User: The target is 5-deoxy-glucuronate isomerase from Enterobacteriaceae, possibly just one domain: MGFAAYQLQEGQVLELPAVEEERCLVLVAGRATVDTPLARFPEIGDRMSPFERRKPWAVYVTSGEAVKVQALTALELAVCSAPGKGTYATRLIAPQDIDAEARGKGHNQRYVHNILPEDKPADSLLVVEVYTNEGCTSSYPSHKHDVDNPPHETYLEETYYHRLNPPQGFCMQRVYTDDRALDECMAVYDKDVVKVPKGYHPGGDDGPGTTATT

The starting design is a 94-residue minibinder: GEEIESASFTIDDPDNDTSFPPMVMSNGEVAGLQVFPPPRDPDERDYELIVDLDLVYRTSDGRRFRRRYRFRLRLRDGRRSSELLEKFEPEEIR

What is the site like?

Expert: It consists mostly of strands and loops, including target stretches T132 to K144 and Q168 to D178. All structures and binding outcomes here are computed, not measured. The starting design has no reliably predicted placement.

User: So binder residues E2 and F71 have no defined contacts. I need a binder at least as good as the start. Does the E2Q, F71H variant clear that bar?

Expert: Yes, it is predicted to surpass it and becomes the running best. Q2 hydrogen-bonds to target R174 and rests against Y176. H71 touches target M172 and C185 and hydrogen-bonds to the C185 backbone. These polar pairings may settle the binder, though neither swap is isolated.

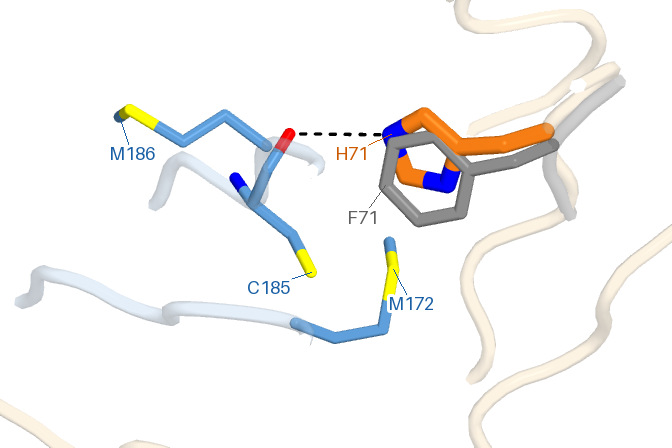
Binder F71H near target M172, C185 and M186, with the old side chain gray, the new one orange and the target blue. Each close-up shows one of several predicted models, with close polar atoms joined by dashes; a bond that most other predictions lack is treated as absent in the text.

User: Binder F36 lies against target T132, C136, L164 and C171, and S81's backbone bonds to target Y189. Is binding gained or reduced with F36T and S81I?

Expert: Reduced, in the prediction, and no reliable placement remains. Threonine probably cannot fill the ring's space, but S81I may also contribute.

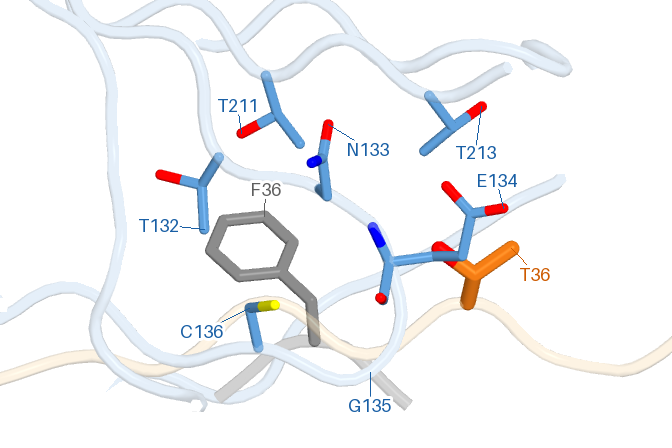
F36T laid onto the earlier pose, near target T132, G135 and C136.

User: Binder A31 touches target Y176 and pairs with its backbone, while loop residue P39 touches target E134. Do A31D and P39R leave binding unchanged?

Expert: No, predicted binding goes up, making this the running best. D31 adds backbone pairing with target Y140 and a hydrogen bond to S142, while R39 forms a salt bridge with E134. Either longer strand pairing or charge matching could explain the gain.

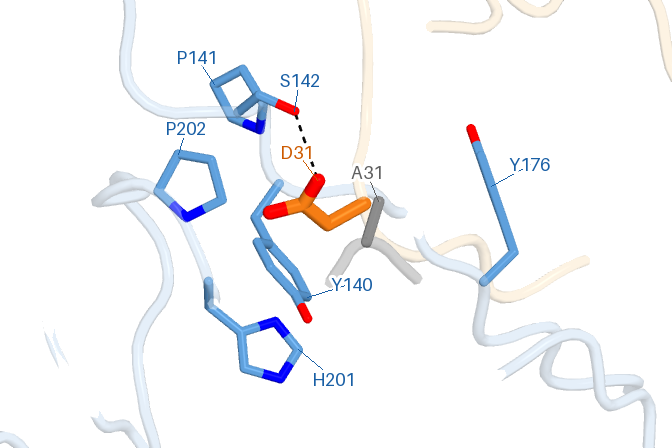
A31D near target Y140, S142 and Y176.

User: L33, in the binder's fourth strand, leans on target T137 and pairs with the R174 backbone. How would L33N change the interaction?

Expert: It would weaken it greatly, according to the prediction. Asparagine keeps the pairing and adds a hydrogen bond to R174, but loses the T137 contact. That bond apparently cannot replace leucine's nonpolar packing.

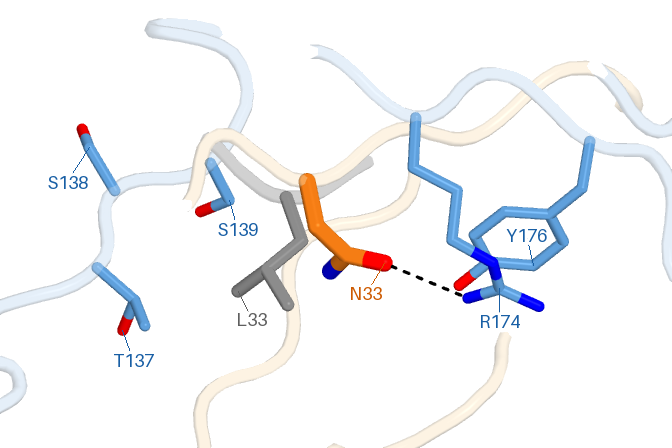
L33N near target T137, S139 and R174.

User: Binder M25 also touches target T137. Does M25F at least equal the running best?

Expert: Yes, it is predicted to roughly match it, so M25 stays. The ring also reaches target H107 and N108, while binder D31 loses its pairing with Y176. Those changes may offset each other.

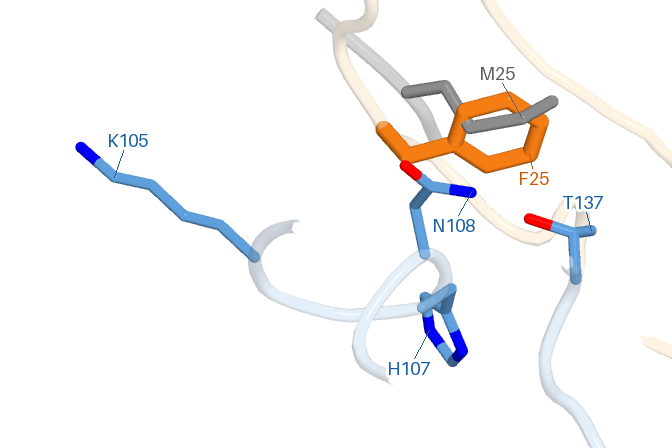
M25F near target H107, N108 and T137.

User: Binder P38 touches target G135, and L84 has no lasting contact. Is binding gained or reduced with P38F and L84Q?

Expert: Neither; predicted binding is about the same, and neither swap is kept. F38 meets target F170 and M172, and Q84 grazes E184 and C185. The binder shifts, with L33 trading target T137 and R174 for Y160 and V175, so contacts seem exchanged rather than added.

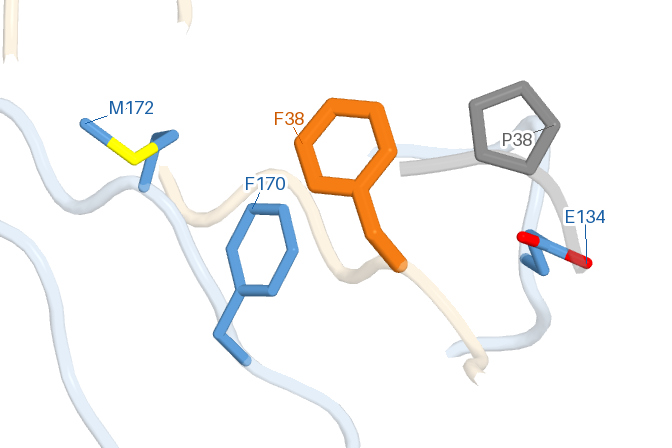
P38F near target E134, F170 and M172, with the old binder laid onto the new pose.

User: Binder Q34 pairs with the target S138 backbone and touches H162 and Q173. Does Q34L leave binding unchanged?

Expert: No, predicted binding goes down. Leucine keeps those contacts and also presses on S138, though binder M23 loses H107 and D31 loses its Y176 pairing. These polar neighbors may prefer glutamine's amide.

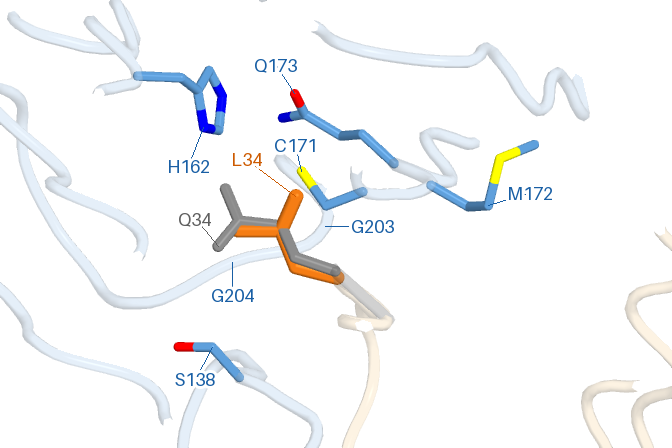
Q34L near target S138, H162 and Q173.

User: Binder V35 rests on target T137 and pairs with the M172 backbone. How would V35A change the interaction?

Expert: It likely wouldn't change predicted binding, and V35 stays. Alanine gives up T137 but keeps the pairing, suggesting the backbone matters most here.

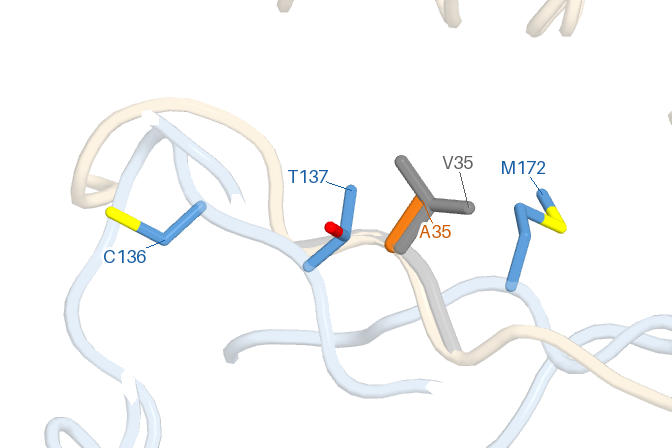
V35A near target C136, T137 and M172.

User: L73, in the binder's sixth strand, sits against target F170, A187 and Y189. Does L73Y hold up against the running best?

Expert: No, it is predicted to fall far short, with no dependable placement. A larger, rigid ring with a hydroxyl probably fits this hydrophobic patch poorly.

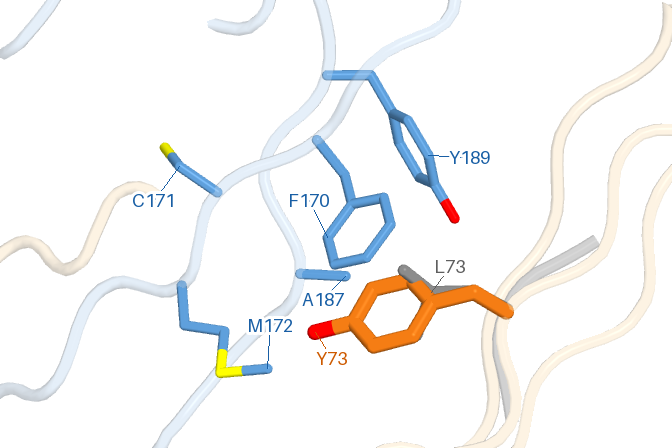
L73Y near target F170, A187 and Y189.

User: Back to binder Q34, beside target S138, H162 and Q173. Is binding gained or reduced with Q34F?

Expert: Reduced, as modelled. The ring keeps those neighbors and reaches target Y160, yet lacks the amide, as leucine does. Binder D31 again loses its Y176 pairing, but that also happens with M25F at no net predicted cost.

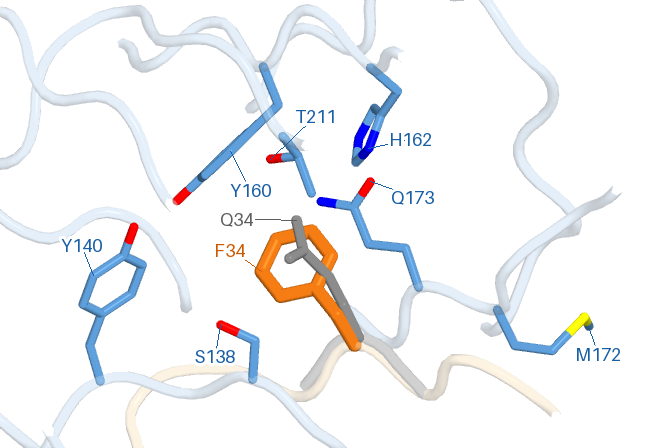
Q34F near target S138, Y160, H162 and Q173.

User: Binder loop residue D41 only brushes target Q168. Does D41Q leave binding unchanged?

Expert: Yes, essentially unchanged in the prediction, so D41 stays. Q41 makes no lasting contact, and binder E44 loses its backbone bond to Q168. This part of the loop seems peripheral.

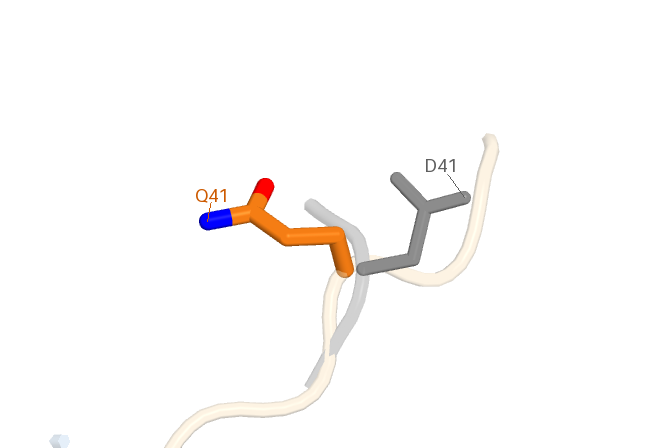
D41Q, with no target residue close enough to draw.

User: Binder M23 touches target H107, G135, C136 and T137, and Q34 still meets S138, H162 and Q173. How would M23Y with Q34R change the interaction?

Expert: It is expected to weaken it. Y23 retains only H107. R34 hydrogen-bonds to target S138 and T211 and reaches Y160, but leaves H162. Either lost packing at 23 or arginine's length and charge could be responsible.

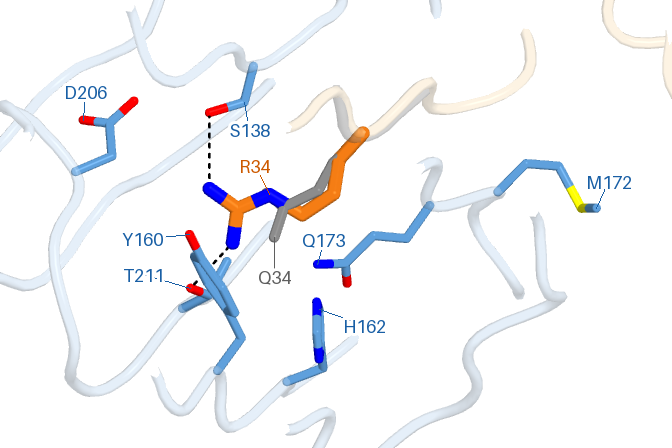
Q34R near target S138, Y160, Q173 and T211.

User: Binder M25 and L33 both touch target T137. Does M25V with L33N reach the level of the running best?

Expert: No, predicted binding falls far below it. V25 has no steady partner, and N33 again hydrogen-bonds to target R174 while losing T137. L33N alone gives a large predicted drop, so it probably suffices to explain this one.

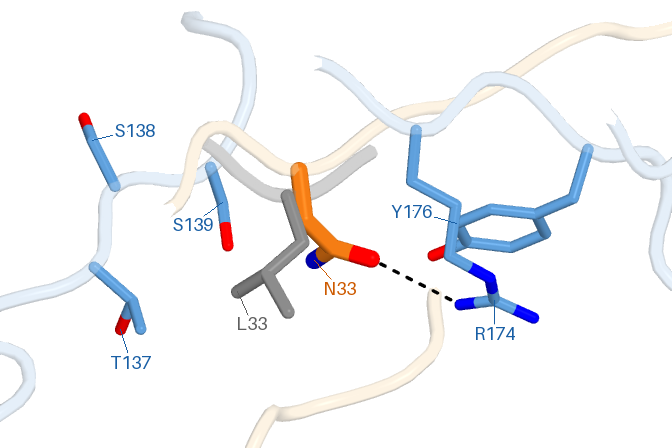
L33N near target T137, S139 and R174.

User: Binder V30 touches target S139 and Y140, and its backbone bonds to Y176. Is binding gained or reduced with V30S?

Expert: Gained, by prediction, and this becomes the running best. Serine hydrogen-bonds to target Y176, and its backbone bonds to S142. Binder Q2 also gains a bond to the T177 backbone, and I4 meets Y176. A small hydroxyl side chain seems to suit this polar end of the strand.

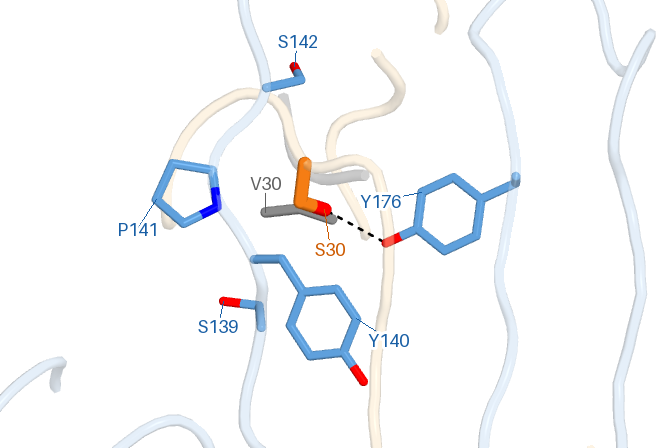
V30S near target Y140, S142 and Y176.

User: Binder Q34 now touches target Y140 and Q173 while pairing with S138, and R40 grazes target F170. Do Q34L and R40M leave binding unchanged?

Expert: No, predicted binding drops sharply. L34 contacts S138, H162 and Q173, and M40 settles on F170. Binder S30's side-chain bond to Y176 disappears, as do the Q2 and I4 contacts just gained. Q34L probably contributes, given its earlier result, but R40M's share is unknown.

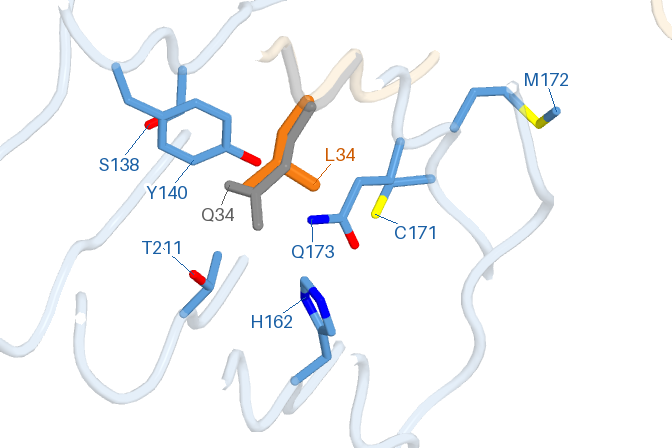
Q34L near target S138, Y140, H162 and Q173.

User: Which design is best overall?

Expert: The one carrying E2Q, F71H, A31D, P39R and V30S, with a confidently modelled interface and far better predicted binding than the start: GQEIESASFTIDDPDNDTSFPPMVMSNGESDGLQVFPPRRDPDERDYELIVDLDLVYRTSDGRRFRRRYRHRLRLRDGRRSSELLEKFEPEEIR

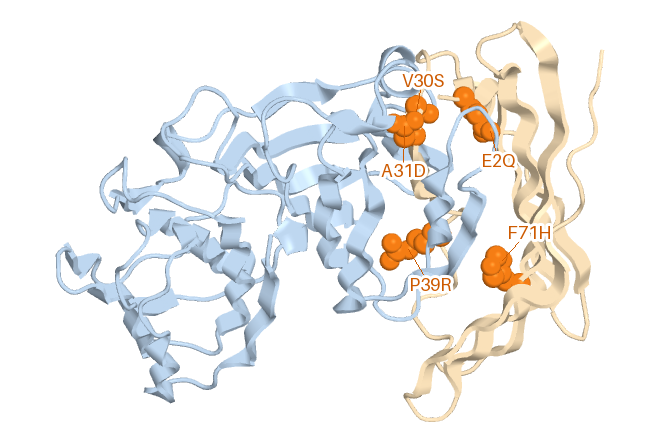
The final complex, target pale blue and binder pale orange, with side chains that differ from the start as orange spheres.

User: What does this target want from a binder?

Expert: The predictions favor a strand, binder residues 30 to 36, whose backbone pairs with target G135 to S142 on one side and M172 to Y176 on the other. Along it they favor small, polar S30, hydrophobic L33, the neutral amide of Q34 and probably aromatic F36. Binder L73 suits the target's F170, A187 and Y189 patch. Q2 with H71, and D31 with R39, are supported only as pairs.

Positions 25, 35 and 41 tolerate the single swaps tried. The predictions argue against asparagine at 33, tyrosine at 73, and leucine, phenylalanine or possibly arginine at 34, even where the new side chain adds contacts.